Engineer: The target is a phage tail fiber protein: MLYRIQSTALGQSGNTLLILPNATITVRDANGDLARLYADPDEITEIPNPTLSDAAGGYDFYVEYGDYYDITVALNGQSVDDRVYPIDMGLGARVDAAAATATEQAGIATTKAGESNASAVTSQAWAESDTAPGDPGTKSAKTWAGEAAGDATAAAGSAAKAELFDGPKFNTIALMALYEDAKAGDVATVLSAFNGGVEHFDWIEGVA

The starting nanobody is: EVQLVESGGGLVQAGGSLRLSCVASGITISNDQLAWYRQPPGNERDWVATISDDGTNYADSVKGRFTVSRDNAKNTLYLQMNSLEPEDTATYYCWDFTNNIWGQGTLVTVSS

Computed backbone of the complex, before any changes:
Amino acid sequence: MLYRIQSTALGQSGNTLLILPNATITVRDANGDLARLYADPDEITEIPNPTLSDAAGGYDFYVEYGDYYDITVALNGQSVDDRVYPIDMGLGARVDAAAATATEQAGIATTKAGESNASAVTSQAWAESDTAPGDPGTKSAKTWAGEAAGDATAAAGSAAKAELFDGPKFNTIALMALYEDAKAGDVATVLSAFNGGVEHFDWIEGVA
Amino acid sequence: EVQLVESGGGLVQAGGSLRLSCVASGITISNDQLAWYRQPPGNERDWVATISDDGTNYADSVKGRFTVSRDNAKNTLYLQMNSLEPEDTATYYCWDFTNNIWGQGTLVTVSS
């Protein structure tokens, strides 16, 4: 990137400013070294230093950006010094572009954080929700585990009930009434009860 | 092809004289701003003299000893160097400021 220096070589004769054609233009960097001068920013064509003012007294060339340059305009044993501070005219635009990029990336990060949070909430619902975590009829892992525990309890209860039915079996109620080993809480099965079917009877102590 | 070609350099004793020529081809230099530069051994290129339609100008170190001129009919720039000193030892280049074209250079060695 090159900084353009464009000016007019001027001298003074009494109270009159004079344009100075064919003056030497010497450009030194902040170290005191001769600067490299270029004719065109798009084509790196070096010109000499010292260079010259043209027939109209103008000088127009490019230098690299830096701290400052000291410019000496000299003609006929007289010289005038000036100092130029090369400001990168595009620096503000580059800073603005970098800031815009940072803002865009922050927005993307915010969106992705929101998506991550939504995913975490969804995952927790599938793990723990008491209500349908997805479409109606779906169940969380916690709900499924609770139902499985409930089914296991029901199955254990059914198994316990089936063990009670392994008690004595009688063809008729009359035969049951003769059974002397009955205890309170026993269940007996009568295969030909008074209704013509199978009945399960609880033994109650003191009844016969 | 556009080019500038210097000639006339050589070895000369201190106090002597040389005339350098710079012949242009492929362009006409008659209205151009032209200059001589020199590069002493191991040093950077220095400005020596300028000629344009508005006149001539010289570096302080050569003023009064060197004369720049041109011959438009021959499309040639000249540098007459008199009272040469060992400090004048350098490769001398012509430069067409108007077209930003350099010659290849001609070596001048001034012996003490």
């Amino acid at each position: 990137m090159l900084y353009r220096i464009q000016s007019t070589a001027l001298g003074q004769s009494g109270n009159t400013l004079l344009i100075l054609p064919n003056a030497t233009i010497t450009v030194r960097d902040a170290n005191g070294d001769l600067a490299r001068l270029y004719a065109d920013p798009d084509e790196i064509t070096e010109i000499p230093n010292p260079t010259l003012s043209d027939a109209a007294g103008g000088y127009d060339f490019y230098v690299e950006y830096g701290d400052y340059y000291d410019i000496t305009v000299a003609l006929n044993g007289q010289s005038v010094d000036d100092r130029v501070y090369p400001i990168d005219m595009g620096l503000g635009a580059r800073v603005d572009a970098a800031a815009a990029t940072a803002t865009e990336q922050a927005g993307i990060a915010t969106t992705k954080a929101g998506e991550s949070n939504a995913s975490a909430v969804t995952s927790q619902a599938w793990a723990e929700s008491d209500t349908a975590p997805g479409d109606p009829g779906t169940k969380s892992a916690k709900t499924w585990a609770g139902e499985a525990a409930g089914d296991a309890t029901a199955a254990a209860g059914s198994a316990a009930k089936a063990e009670l039915f392994d008690g004595p079996k009688f063809n008729t109620i009359a035969l049951m009434a003769l059974y002397e080993d009955a205890k309170a809480g026993d269940v007996a099965t009568v295969l030909s009860a008074f209704n013509g079917g199978v009945e399960h009877f609880d033994w109650i102590e003191g009844v016969a | 092809e556009v080019q500038l070609v210097e000639s006339g350099g050589g070895l000369v004793q201190a106090g002597g004289s040389l005339r350098l020529s710079c012949v242009a081809s492929g362009i006409t230099i008659s209205n151009d701003q032209l200059a001589w530069y020199r590069q002493p051994p191991g040093n950077e290129r220095d400005w020596v003299a300028t000629i344009s339609d508005d006149g001539t100008n010289y570096a302080d170190s050569v003023k009064g000893r060197f004369t720049v001129s041109r011959d438009n009919a021959k499309n040639t720039l000249y540098l007459q160097m008199n009272s040469l000193e060992p400090e004048d030892t350098a490769t001398y280049y012509c430069w067409d400021f108007t077209n930003n074209i350099w010659g290849q250079g001609t070596l001048v060695t001034v012996s003490s």

Where do they meet?

Analyst: Every structure and binding effect here is computed, not measured. Numbering is sequential along each chain, and residues are the binder's unless marked as target. Gln33 in CDR1 and Ser52 and Asn57 in CDR2 hydrogen-bond to target Asn22. Framework Tyr37, Trp47 and Trp102, with Trp95 in CDR3, cover a nonpolar patch around target Pro48, Pro50 and Leu52.

Engineer: Would Asn31 to Asp, Gln33 to Tyr and Asp54 to Leu raise or lower binding?

Analyst: Lower it sharply, the prediction says. No reliable pose emerges. Asn31 and Asp54 make little contact beforehand, so the likeliest cost is Gln33's hydrogen bonding to target Asn22 and Ser53, though the round doesn't isolate it.

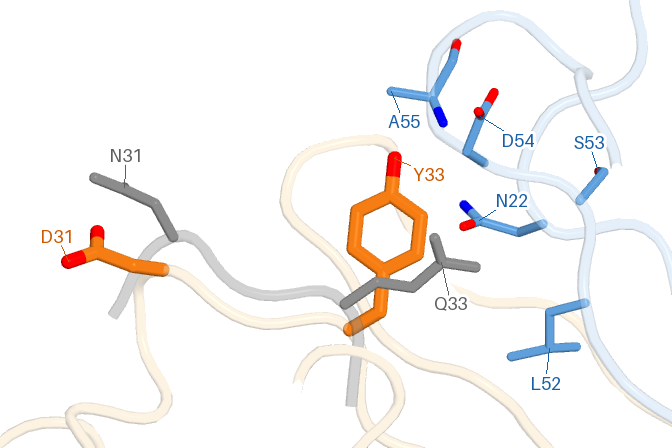
Gln33 to Tyr and Asn31 to Asp near target Asn22 and Ser53, with old side chains gray, new ones orange and target residues blue. Here and below, any dashes link polar atoms that lie close in one sampled model; the discussion ignores those that don't recur across predictions.

Engineer: How would you classify Ile51 to Trp, Asp54 to Ser and Gly55 to Asn?

Analyst: As strongly affinity-enhancing in the model, making this the working design. Within CDR2, Asp54 only grazes the target and Gly55 has no steady contact. Ser54 and Asn55 both hydrogen-bond to target Asn22, and Asn55 also bonds to the backbone of target Pro21. That polar pairing plausibly helps, while position 51 makes no steady contact either way.

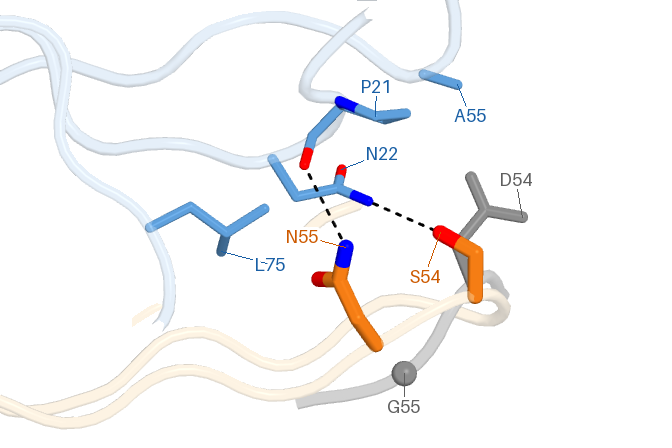
Gly55 to Asn and Asp54 to Ser beside target Pro21 and Asn22.

Engineer: What do Ser52 to Glu and Thr56 to Ile do?

Analyst: They greatly weaken predicted binding, leaving the pose uncertain. Ser52 nestles against target Asn22 and bonds to it, whereas Thr56 merely brushes target Asn76. A long, charged glutamate may not fit in serine's place.

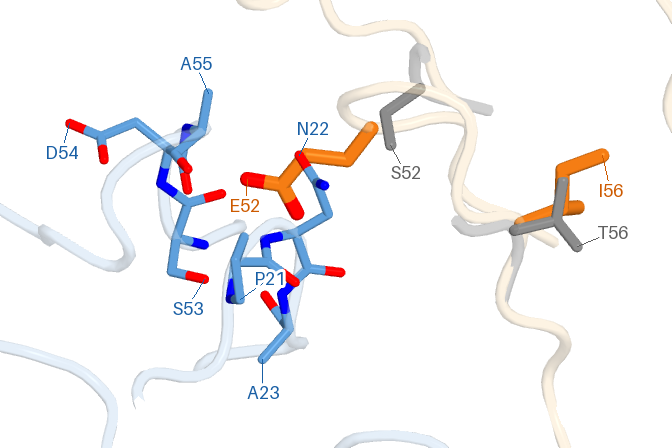
Ser52 to Glu and Thr56 to Ile, overlaid on the earlier pose near target Asn22.

Engineer: Is binding lost with Asn55 to Ile and Thr56 to His?

Analyst: Yes, predicted binding declines steeply, with no dependable placement. Isoleucine's side chain cannot reproduce Asn55's hydrogen bonding around target Pro21 and Asn22, although His56 may share the blame.

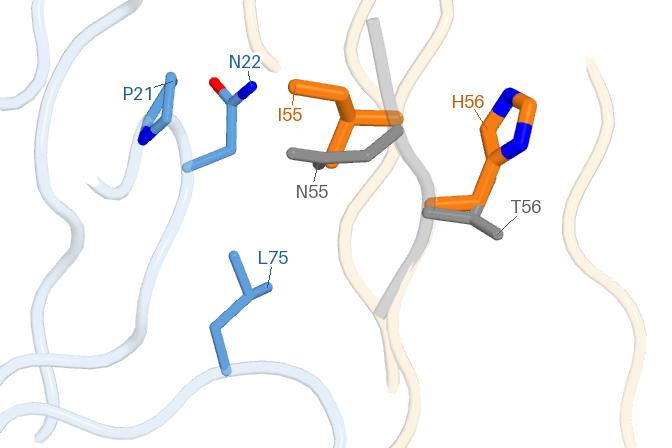
Asn55 to Ile and Thr56 to His, overlaid on the earlier pose near target Pro21 and Asn22.

Engineer: Is binding preserved with Phe97 to Tyr, in CDR3?

Analyst: No, it's predicted to fall. Either ring rests against target Leu52 and Asp54. Tyrosine adds a hydrogen bond to the backbone of target Leu52, but Ser52 loses its packing against target Asn22, perhaps outweighing the gain.

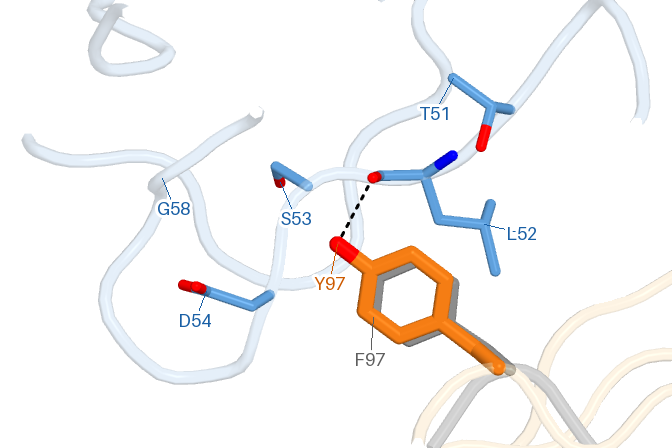
Phe97 to Tyr beside target Leu52 and Asp54.

Engineer: Do Ser52 to Glu, Phe97 to Met and Asn100 to Gln favor or disfavor complex formation?

Analyst: It's heavily disfavored in the model, and the pose is unresolved. Asn100 in CDR3 only skims the target, so I suspect the glutamate or the missing aromatic ring.

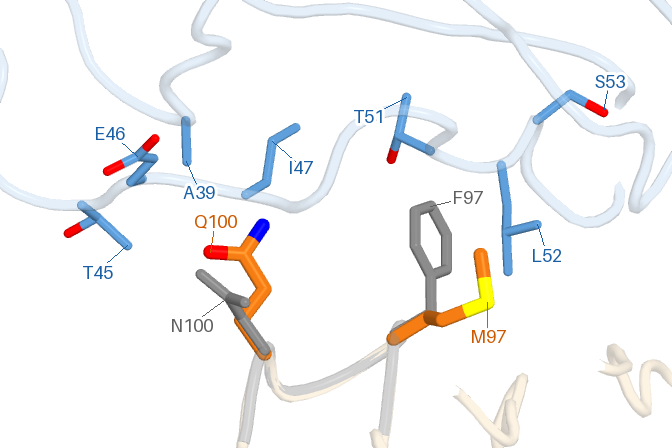
Phe97 to Met and Asn100 to Gln, overlaid on the earlier pose near target Ile47 and Leu52.

Engineer: Would Ser52 to Thr be expected to raise or lower binding?

Analyst: Lower it, most likely. Threonine still touches target Asn22 but drops the hydrogen bond, and Asn55 loses its packing there. Even an extra methyl seems to disturb this corner.

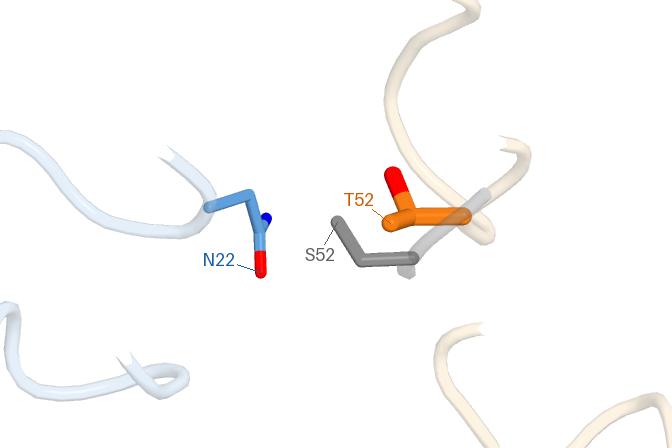
Ser52 to Thr beside target Asn22.

Engineer: How would you classify Ser52 to Asp?

Analyst: As severely affinity-reducing, by prediction. Serine's close contact with target Asn22 gives way to an unsettled pose. Added bulk and charge are both plausible causes.

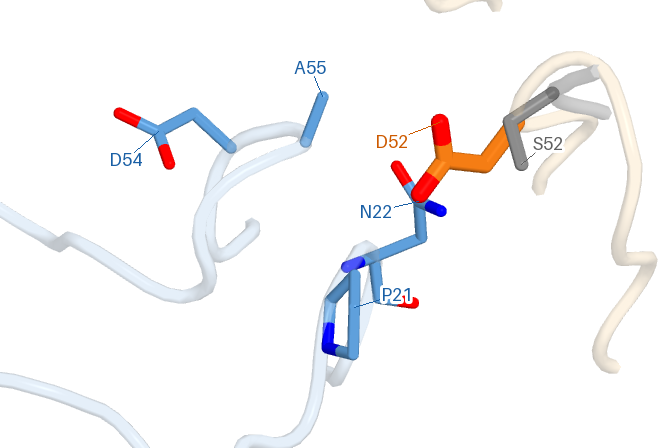
Ser52 to Asp, overlaid on the earlier pose near target Pro21 and Asn22.

Engineer: What do Thr50 to His and Phe97 to Gln do?

Analyst: They weaken computed binding drastically, and no convincing complex forms. Thr50 in CDR2 and Phe97 both lean on target Leu52, whose nonpolar side chain may be poorly served by a bulky histidine or a polar glutamine.

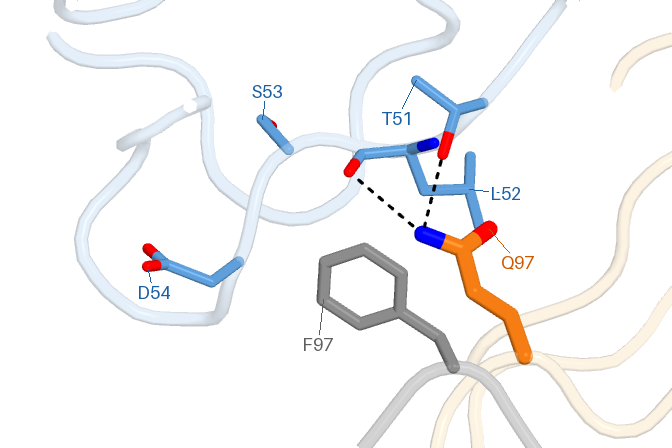
Phe97 to Gln near target Leu52 and Asp54.

Engineer: Is binding lost with Asn57 to Ser?

Analyst: Yes, it's expected to decline. Asn57 lies against target Leu75, whereas serine only brushes target Asn22, where Asn55 also loses its packing. Serine is probably too short.

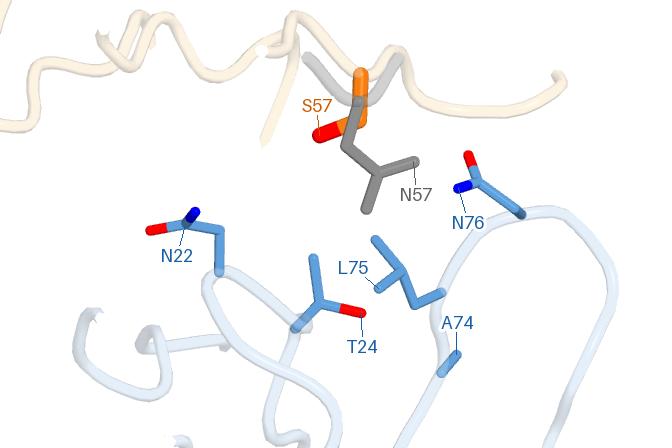
Asn57 to Ser near target Asn22 and Leu75.

Engineer: Is binding preserved with Ser30 to Glu and Ser54 to Ile?

Analyst: Preserved and improved, the model suggests, so both join the working design. Position 30 in CDR1 has no steady contact before or after. Ile54 trades a hydrogen bond to target Asn22 for nonpolar contact with target Pro21 and Ala55. Ser52 loses its hydrogen bond too, but Asn55 gains one to target Asn22, and Asn57 bonds to the backbone of target Asn22 and Ala74. The loop may simply sit better. The similar Leu54 in the first round may have been undone by its companions.

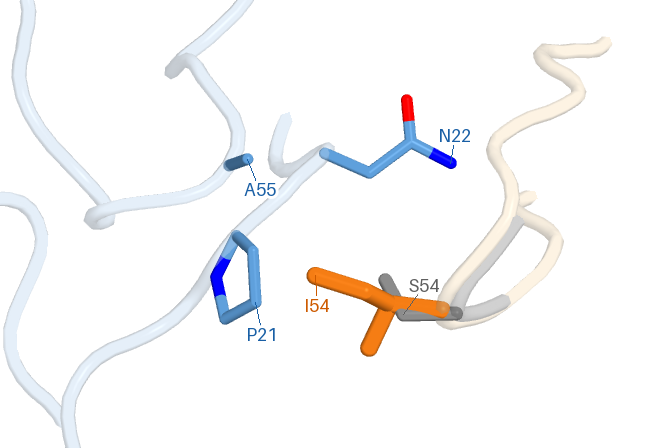
Ser54 to Ile beside target Pro21 and Ala55.

Engineer: Do Ser52 to Leu, Asn57 to Thr and Phe97 to Leu favor or disfavor the complex?

Analyst: They're predicted to disfavor it strongly, with no trustworthy pose. Leu52 may crowd target Asn22, Thr57 may miss Asn57's bonds to the backbone of target Asn22, Ala74 and Asn76, and Leu97 lacks the ring.

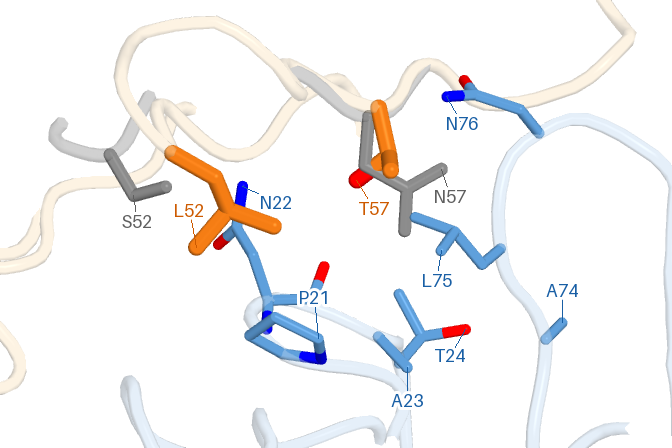
Asn57 to Thr and Ser52 to Leu, overlaid on the earlier pose near target Asn22 and Leu75.

Engineer: Would Thr50 to Ser be expected to raise or lower binding?

Analyst: Raise it, most likely, and the substitution is kept. Thr50 rests against target Asn22 and Leu52. Serine retains the leucine contact and hydrogen-bonds to the asparagine through both backbone and side chain. Gln33 shifts its packing from target Asp54 to those same residues, though Asn55 loses some packing. Removing the methyl apparently allows a better polar fit.

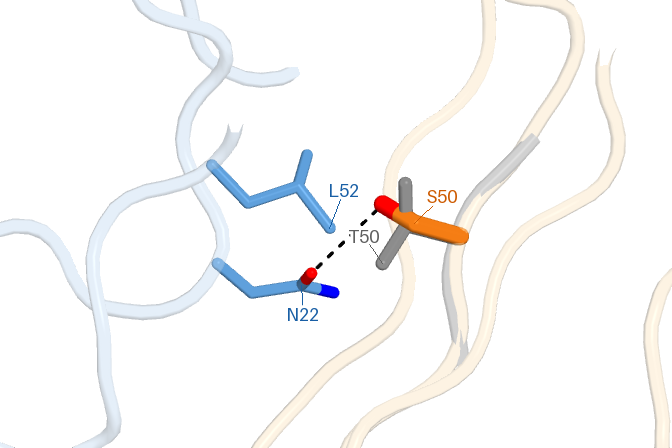
Thr50 to Ser beside target Asn22 and Leu52.

Engineer: How would you classify Ser52 to Leu, Asn57 to Tyr and Phe97 to Leu?

Analyst: As strongly affinity-reducing in the model, which cannot place the binder reliably. Tyrosine, like threonine, lacks the amide suited to bonding with the target backbone, but both leucines recur, so the cause stays ambiguous.

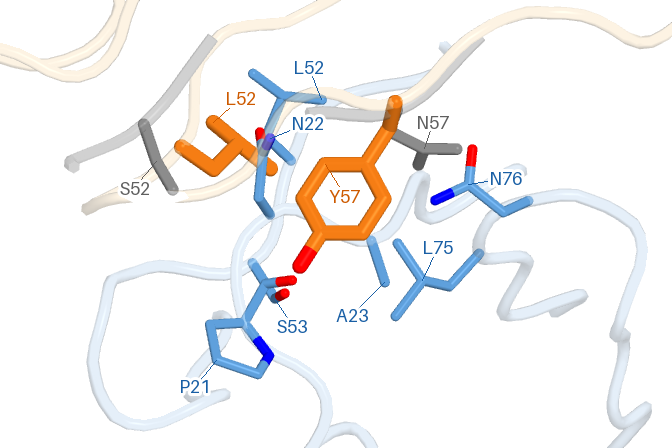
Asn57 to Tyr and Ser52 to Leu, overlaid on the earlier pose near target Asn22 and Asn76.

Engineer: What does Thr56 to Ser do?

Analyst: Nothing notable; predicted binding holds steady, and the working design keeps threonine. Its backbone hydrogen bond to target Asn76 gives way to glancing contacts, suggesting that bond contributes little.

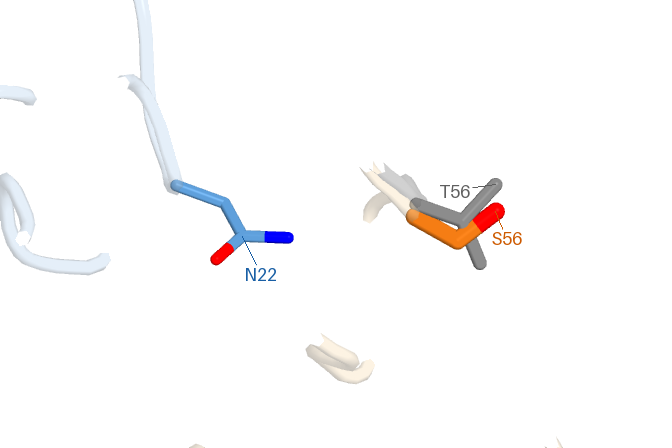
Thr56 to Ser near target Asn22.

Engineer: Is binding lost with Ser50 to Thr and Ser52 to Thr?

Analyst: Yes, modelled binding plunges, and the pose becomes doubtful. Both serines contact target Asn22, so added methyls probably crowd it. Threonine also trails serine at each position separately in earlier rounds.

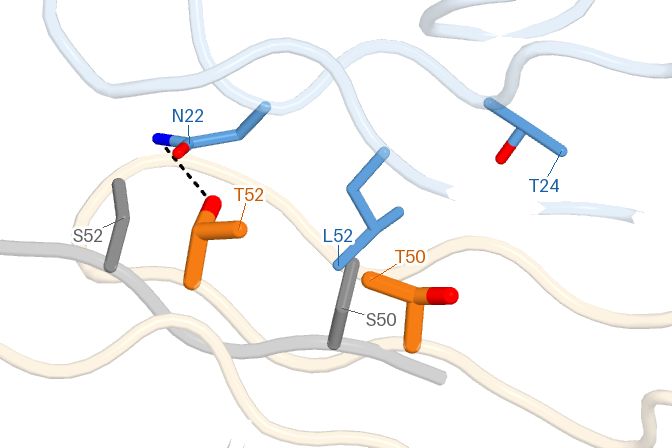
Ser50 to Thr and Ser52 to Thr near target Asn22 and Leu52.

Engineer: Is binding preserved with Asn55 to Gly?

Analyst: No, it's greatly reduced in the prediction. The hydrogen bonds to target Pro21 and Asn22 vanish, leaving a faint touch. Gln33's packing and Ser50's backbone bond go too, suggesting Asn55 steadies the wider network.

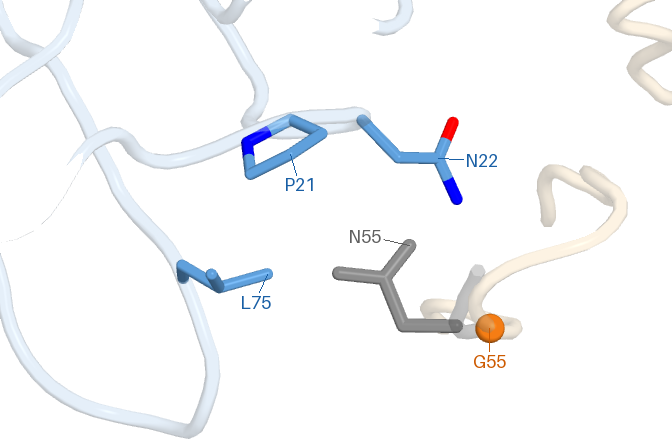
Asn55 to Gly near target Pro21 and Asn22.

Engineer: Which design comes out best overall?

Analyst: The one carrying Ser30 to Glu, Thr50 to Ser, Ile51 to Trp, Asp54 to Ile and Gly55 to Asn. It has a confidently modelled interface and is predicted to bind far better than the start: EVQLVESGGGLVQAGGSLRLSCVASGITIENDQLAWYRQPPGNERDWVASWSDINTNYADSVKGRFTVSRDNAKNTLYLQMNSLEPEDTATYYCWDFTNNIWGQGTLVTVSS

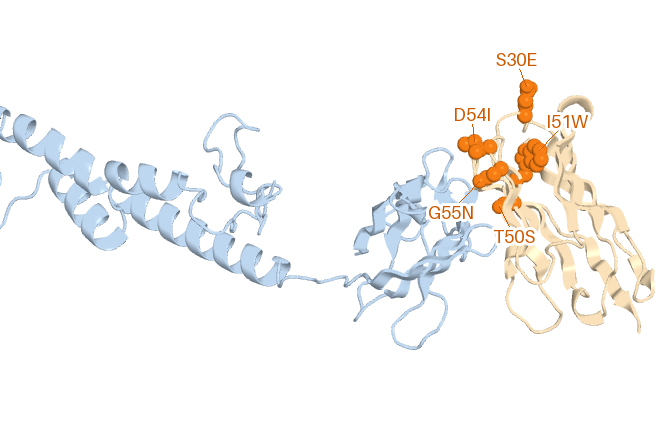
The final complex, with target pale blue, binder pale orange and changed side chains as orange spheres.

Engineer: What does this target want from a binder?

Analyst: The predictions favor a snug polar network around target Asn22: amides at Gln33, Asn55 and Asn57, and small serines at 50 and 52. Beside it, they favor keeping Phe97 against target Leu52 and Asp54. Nonpolar Ile54 appears to suit target Pro21 and Ala55, though its effect is never isolated, nor is that of Glu30 or Trp51. Aromatic Tyr37, Trp47, Trp95 and Trp102 cover the nonpolar patch, but no round varies them. The predictions argue against bulk at 50 or 52, negative charge at 52, removing the amides at 55 or 57, and adding a hydroxyl to Phe97.